The nanobody covers an arginine-rich surface of a glutaredoxin domain-containing protein from Actinomycetes, formed mainly by one helix and the loop before it. All structures and binding effects described here come from computational prediction, not from laboratory measurement.

Target sequence: MTESGPSDTTAPITIYWRRWCPYCQRLGVRLRLAGIPFRKVDITRDPAAAAEVRAITGGDEVTPTVLANGHQLVNPSVDEIRAALAASPPVS

Starting nanobody: QLQLVESGGGLVQAGGSMRLSCAASGSASSTIDGWHRQAPGKQRELVAAIFEGETMYDDSVKGRFTISRDNTKNTVYLQMNSLKVEDTAVYYCARGDLEYDDIEYWGQGTQVTVSS

Co-folded model of the target and the binder:
Amino acid sequence: MTESGPSDTTAPITIYWRRWCPYCQRLGVRLRLAGIPFRKVDITRDPAAAAEVRAITGGDEVTPTVLANGHQLVNPSVDEIRAALAASPPVS
Amino acid sequence: QLQLVESGGGLVQAGGSMRLSCAASGSASSTIDGWHRQAPGKQRELVAAIFEGETMYDDSVKGRFTISRDNTKNTVYLQMNSLKVEDTAVYYCARGDLEYDDIEYWGQGTQVTVSS
């Protein structure tokens, strides 16, 4: 039986965000009220993170973009994030 | 530059009501106003926030607490009704950009004590 630690597949969700992004601000508040821990990465200060968002979205730097349980979600609702956390991780 | 001053706390019997105020002085760059609370021995938690007129609440206070903002006075209020002993905490107002880990401004806190 192979054991994986929580940090491998259950790490806190990550929000790629930028300041003055109303959708980012609302999502952050809703996640904190829902008790869902997250970390955030400001893509205006992290070129590698910005490139990762472009790879996810097909070229645009859309925020918020969320990594949850290995799933990549573009501008998700809290319910969509909960669904991703409850689903099986993507293959691989 | 920006200072936040809470007022309105104190002792109240269970079932009672209390209104907290958070007056801001100075200029600010923040867009989200909120109220947090910290009970003894517990982590500080967000209980209510207001952003561009939209109010958002923790489930434990929904229907009992109301956050509002008076832009002409640069003041945020928390109306607390049907208070319970478990609402006992130090309440902090805060103003920030994105979900309070990056909060640039906090008040000093006001004690709310709900007696049975």

Residues are numbered sequentially along each chain, and mutations always refer to the binder. In the starting design, which is the first lead, binder Ile32, Leu46, Phe51, Met56 and Leu98 lie along the target helix, between its Pro22 and Leu33. In CDR2, Glu52 and Glu54 form salt bridges with target Arg26, and Glu54 also reaches target Arg30.

The first candidate is I32T/F51D/M56Q/D97H. Binder Ile32 rests on target Gln25 and Val29, Phe51 on target Pro22, Gln25 and Arg26, and Met56 on target Val29 and Arg30, while Asp97 grazes target Arg19 and Gln25. The model says these mutations greatly weaken the interface, and it finds no reliable placement for the binder. Making three hydrophobic side chains polar probably undermines packing on the helix, although no single mutation can be blamed.

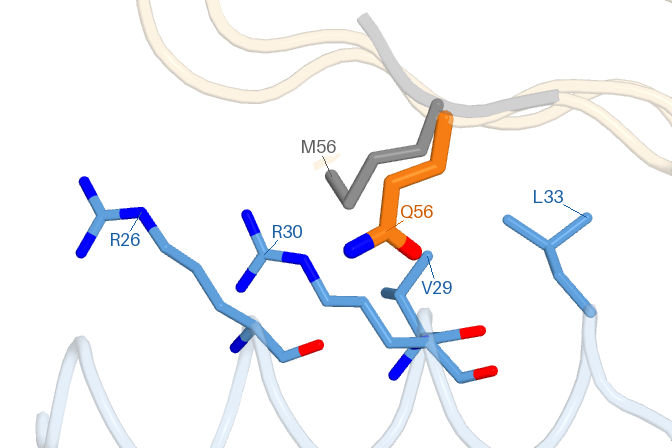
M56Q overlaid on the lead's pose near target Arg26, Val29, Arg30 and Leu33, with the old side chain gray, the new one orange and target residues blue. The close-ups each come from a single predicted structure, whose polar contacts are dashed; the description keeps to bonds found in a majority of the models.

T31P/D97S/L98H/Y100A alters CDR1 and CDR3. Binder Thr31 lies against target Trp20 and hydrogen-bonds to target Gln25, which Leu98 also contacts; Asp97 is peripheral and Tyr100 has no stable partner. This candidate is flagged as probably binding far more loosely than the current lead. Its pose is unresolved, perhaps because proline constrains CDR1 while two contacts with target Gln25 are disturbed.

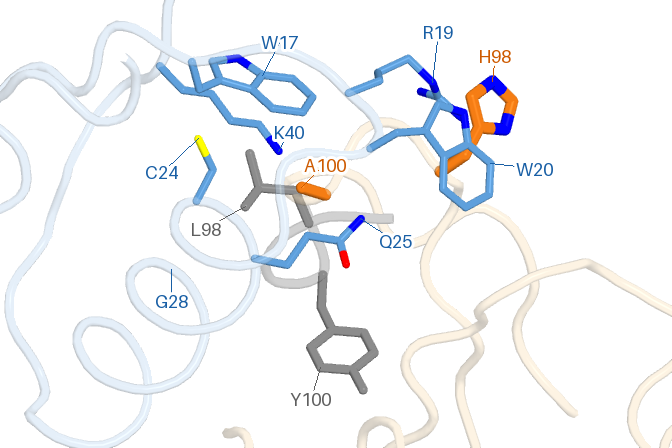
L98H and Y100A overlaid on the lead's pose near target Trp17, Arg19, Trp20 and Gln25.

A49L enlarges a CDR2 residue that just brushes target Val29. With it in place, the target is predicted to be engaged far worse than by the current lead. No dependable pose emerges, and a likely explanation is that leucine does not fit the space alanine occupies.

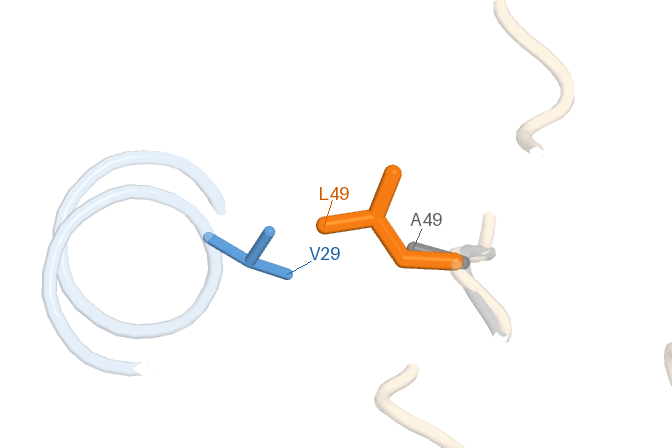
A49L overlaid on the lead's pose beside target Val29.

F51Y/E52L/L98Y/D101E changes the binder's Phe51 and Leu98 on the helix, the Glu52 that pairs with target Arg26, and Asp101, which skims target Lys40. For this binder, the set is computed to be roughly binding-neutral. Tyr51 keeps the same partners and Tyr98 adds target Trp20, but Leu52 gives up the salt bridge and Glu101 makes no lasting contact. The individual effects may be small or may cancel.

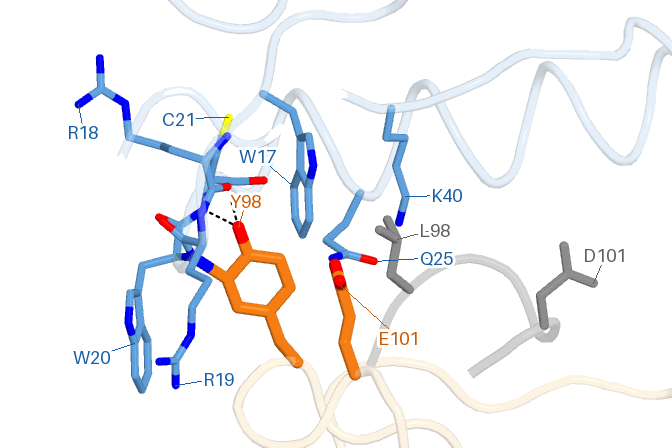
L98Y and D101E near target Arg19, Trp20, Gln25 and Lys40, with the lead overlaid on the new pose.

In T31S/L98I/E99D/D102N, the outgoing Thr31 and Leu98 both touch target Gln25, Glu99 rests on target Gly28, and Asp102 is unengaged. The predicted effect on binding is essentially null. The binder shifts and Ser31 loses contact, while Ile98 meets target Arg19 and Gln25, and Asp99 packs against target Trp17 and pairs with target Lys40. Binder Tyr100 gains a backbone hydrogen bond to target Arg32. One set of contacts seems to replace another of similar worth.

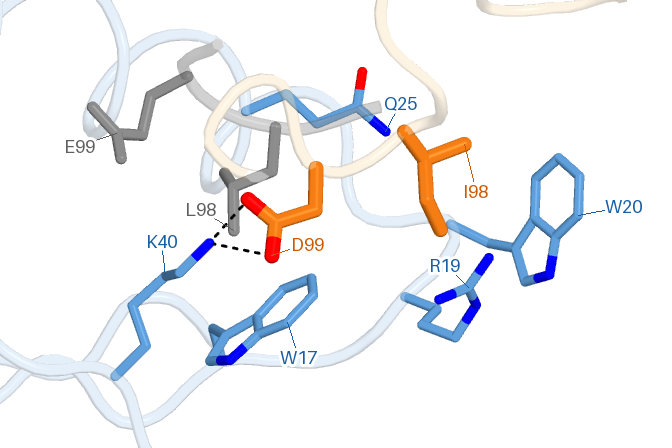
E99D and L98I near target Trp17, Arg19, Gln25 and Lys40, with the lead overlaid on the new pose.

E52D shortens an acidic side chain paired with target Arg26. The model leaves the interface about as strong as before. Asp52 loses the salt bridge, but in a shifted pose binder Glu99 forms a backbone hydrogen bond to target Arg19 and Glu104 pairs with target Arg32, which may compensate.

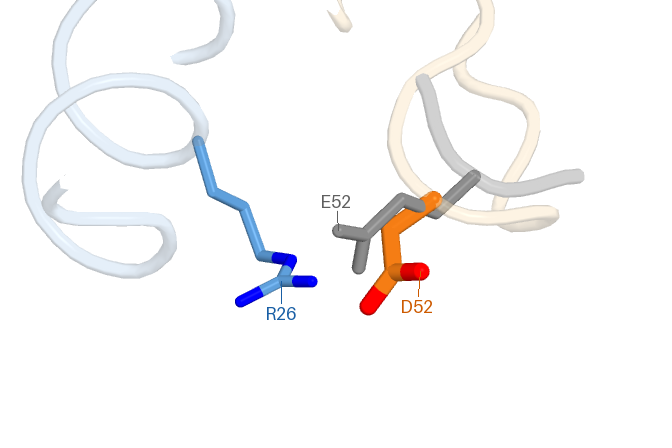
E52D beside target Arg26.

L98P replaces the CDR3 leucine lying against target Gln25. The prediction flags it as probably much looser than the current lead, with no convincing pose. Candidates with tyrosine or isoleucine here hold their ground, so the likely cause is proline's restricted backbone and missing amide hydrogen.

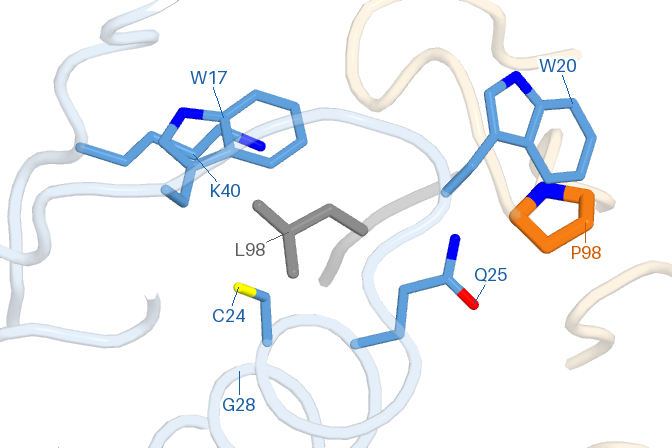
L98P overlaid on the lead's pose near target Trp17, Trp20, Cys24 and Gln25.

S29D puts a charge on a CDR1 residue in glancing contact with target Trp20. With it in place, the target is expected to be engaged about as well as by the current lead. Asp29 finds no steady partner, suggesting that it sits too far out to use the target's positive charge.

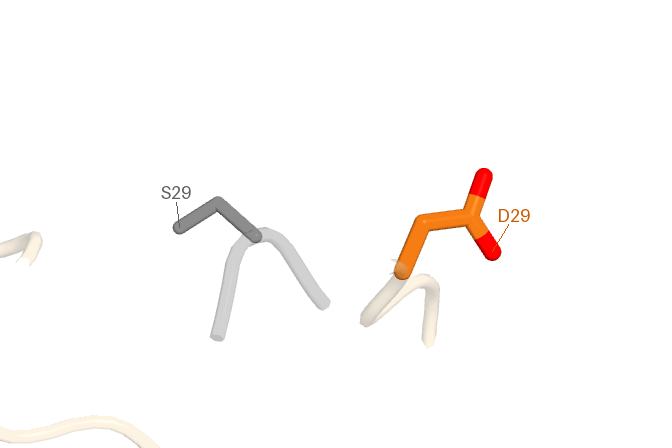
S29D with the lead overlaid on the new pose and no target residue close enough to draw.

D97L removes a CDR3 charge at the fringe of target Arg19 and Gln25. For this binder, it is predicted to be about neutral. The pose moves, yet Leu97 only brushes those residues and target Trp17, so neither side chain appears to contribute much.

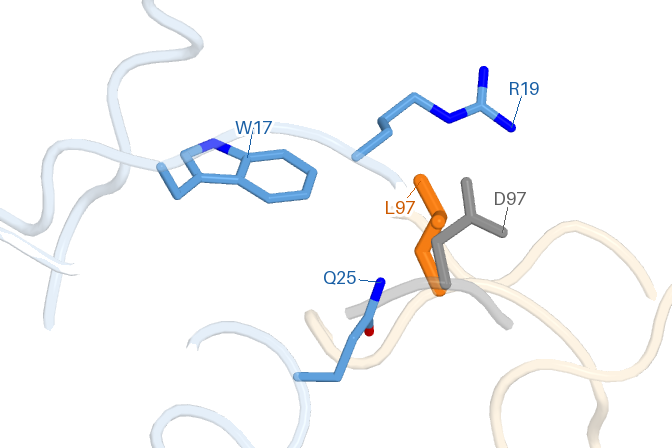
D97L near target Trp17, Arg19 and Gln25.

E54Y replaces the glutamate that bridges target Arg26 and Arg30. Its computed effect on binding is strongly unfavorable, and the binder can no longer be placed with confidence. A neutral, bulky ring presumably cannot stand in for a carboxylate between two arginines.

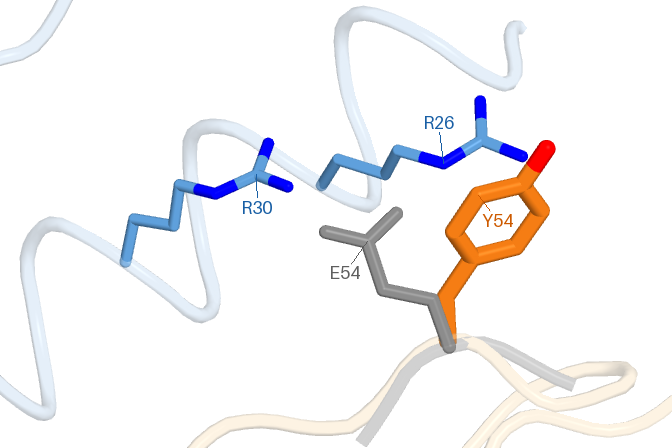
E54Y overlaid on the lead's pose beside target Arg26 and Arg30.

G96E adds a side chain at a CDR3 position with no stable target contact. The model says it greatly strengthens the interface, and this candidate becomes the current lead. In a shifted pose, Glu96 forms a salt bridge with target Arg32, and binder Leu98 gains a backbone hydrogen bond to target Arg19. The new charge pair plausibly anchors CDR3 to the helix, and losing a flexible glycine may also steady the loop.

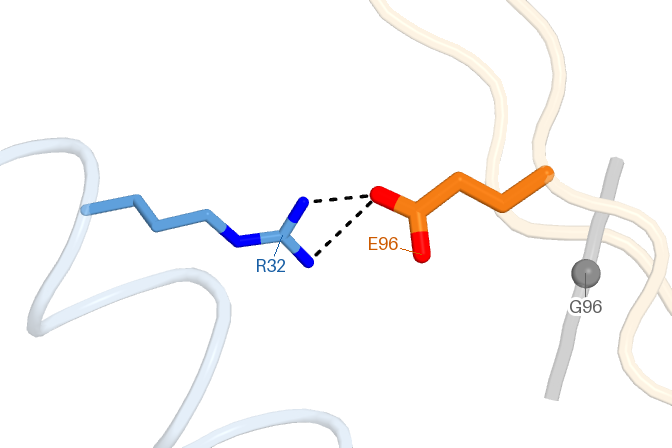
G96E beside target Arg32.

E99M, made on the G96E background, changes a residue that now rests on target Trp20. Its predicted binding is probably indistinguishable from the current lead's. The pose shifts, and Met99 nestles among target Trp17, Cys24, Gln25, Phe38 and Lys40. Binder Leu98 moves its backbone hydrogen bond from target Arg19 to Gln25 and loses its packing there, so the rearrangement may offset what methionine adds.

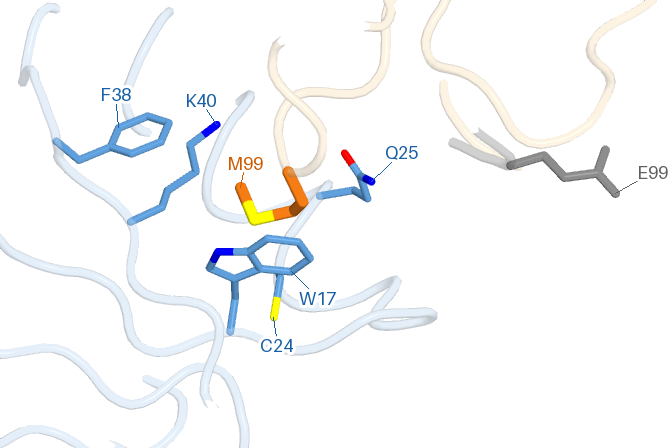
E99M among target Trp17, Cys24, Gln25, Phe38 and Lys40, with the lead overlaid on the new pose.

S30Y replaces a CDR1 serine that has no consistent partner. With it in place, the target is predicted to be engaged better, making S30Y/G96E the current lead. Tyr30 lies against target Trp20 and hydrogen-bonds to the backbone of target Arg19. Binder Asp101 also pairs with that arginine, while Ile32 loses target Gln25. The ring probably helps by spanning a gap that serine cannot.

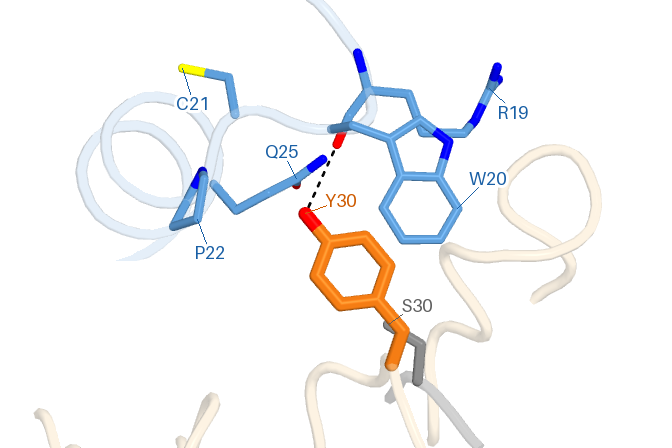
S30Y near target Arg19, Trp20, Cys21, Pro22 and Gln25.

E99D shortens the side chain lying on target Trp20. For this binder, the change is modelled as roughly binding-neutral. Asp99 keeps the same contact, consistent with a tolerant position.

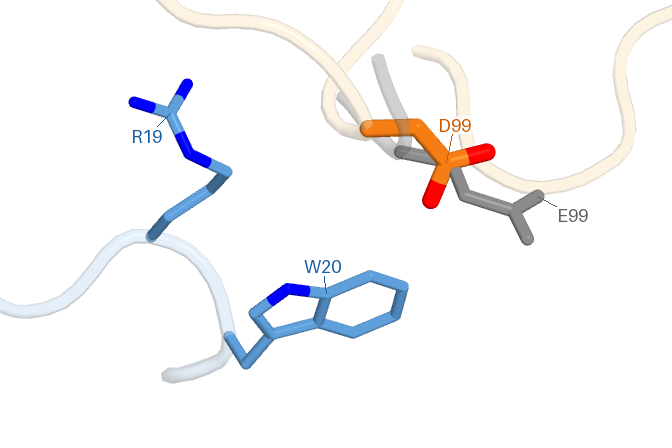
E99D beside target Arg19 and Trp20.

Y30W exchanges the tyrosine that contacts target Trp20 and the Arg19 backbone. The expected effect on binding is close to null, so tyrosine stays. Trp30 retains the packing without the hydrogen bond, which suggests that aromatic contact is the more important feature here.

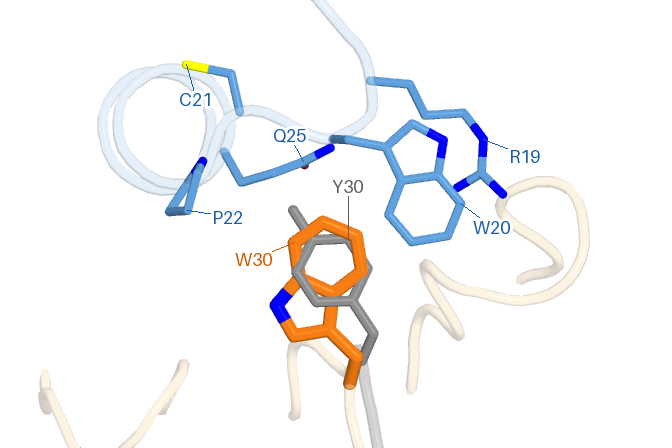
Y30W near target Arg19, Trp20, Cys21, Pro22 and Gln25.

E52M/T55G/L98Q/I103E spans CDR2 and CDR3. In the current lead, Glu52 only grazes target Pro22 and Arg26, Leu98 rests on target Gln25, and Thr55 and Ile103 make no lasting contact. The model says the set strengthens the interface, and all four mutations are carried forward. Met52 packs against target Pro22, while Gln98 keeps the packing on target Gln25, hydrogen-bonds to it and makes a backbone hydrogen bond to target Arg19. Binder Tyr30 gains a hydrogen bond to the target Cys21 backbone and Tyr100 a backbone hydrogen bond to target Arg19, which loses its bridge to Asp101. Gly55 and Glu103 remain unengaged. A closer fit around the target loop may explain the gain, but no mutation is tested alone.

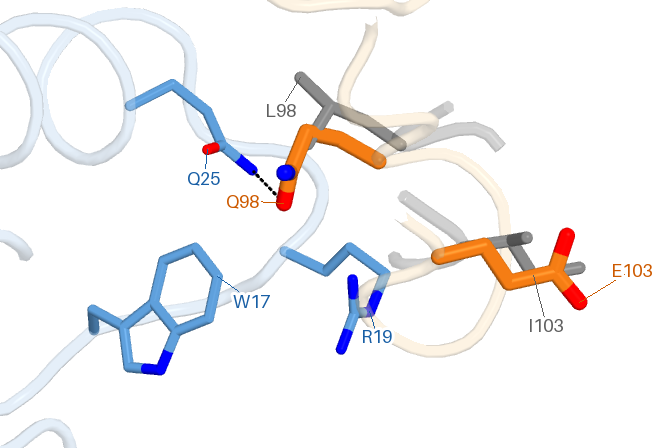
L98Q and I103E with target Trp17, Arg19 and Gln25.

Q98N shortens the residue bonded to target Gln25 and Arg19. It is flagged as probably equivalent to the current lead in predicted binding and is not retained. Asn98 preserves those contacts, so either amide seems to fit. Binder Tyr30 adds packing on target Gln25 and Asp101 a backbone hydrogen bond to target Arg19, but the contacts do not explain why no benefit follows.

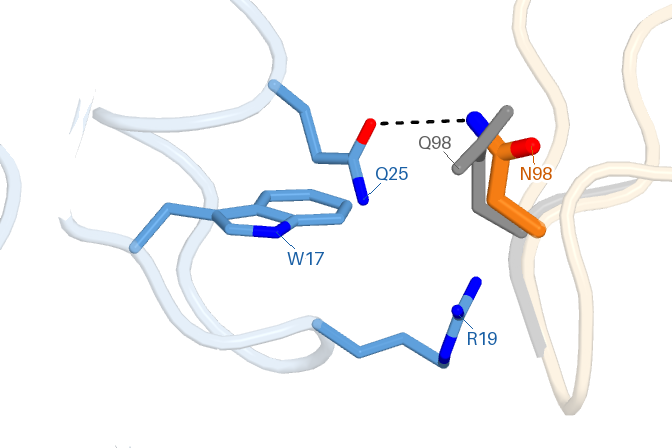
Q98N near target Trp17, Arg19 and Gln25.

The highest-ranked design in the series is S30Y/E52M/T55G/G96E/L98Q/I103E, which has a confidently modelled interface and is predicted to bind far better than the starting nanobody.

Its sequence: QLQLVESGGGLVQAGGSMRLSCAASGSASYTIDGWHRQAPGKQRELVAAIFMGEGMYDDSVKGRFTISRDNTKNTVYLQMNSLKVEDTAVYYCAREDQEYDDEEYWGQGTQVTVSS

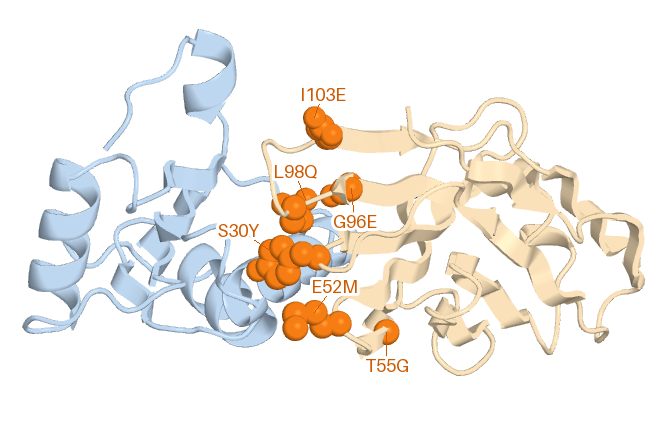
The whole final complex, with the target pale blue, the binder pale orange and side chains that differ from the start as orange spheres.

Against this target, the predictions favor acidic side chains placed to meet the helix arginines: binder Glu54 for target Arg26 and Arg30, and binder Glu96 for target Arg32. Alongside them they favor a hydrophobic surface, with binder Ile32, Leu46, Met56 and an aromatic residue at 51 covering the helix. At the target's Arg19 and Trp20, they favor tyrosine or tryptophan at binder position 30, accompanied by backbone hydrogen bonds from CDR3. Glutamine or asparagine at 98 suits target Gln25, and Met52 suits target Pro22, though their separate contributions are unknown. In the final model, binder Asp101 also pairs with target Arg45, and Asp102 with target Arg19 and Lys40, but these pairs are not tested in isolation.

Binder positions 29, 97 and 99 accept the single mutations tried without predicted gain. The predictions disfavor leucine in place of Ala49, proline at 98, tyrosine in place of the acid at 54, and combined changes that turn the helix-facing surface polar or disturb CDR1 and CDR3 with proline at 31 and histidine at 98.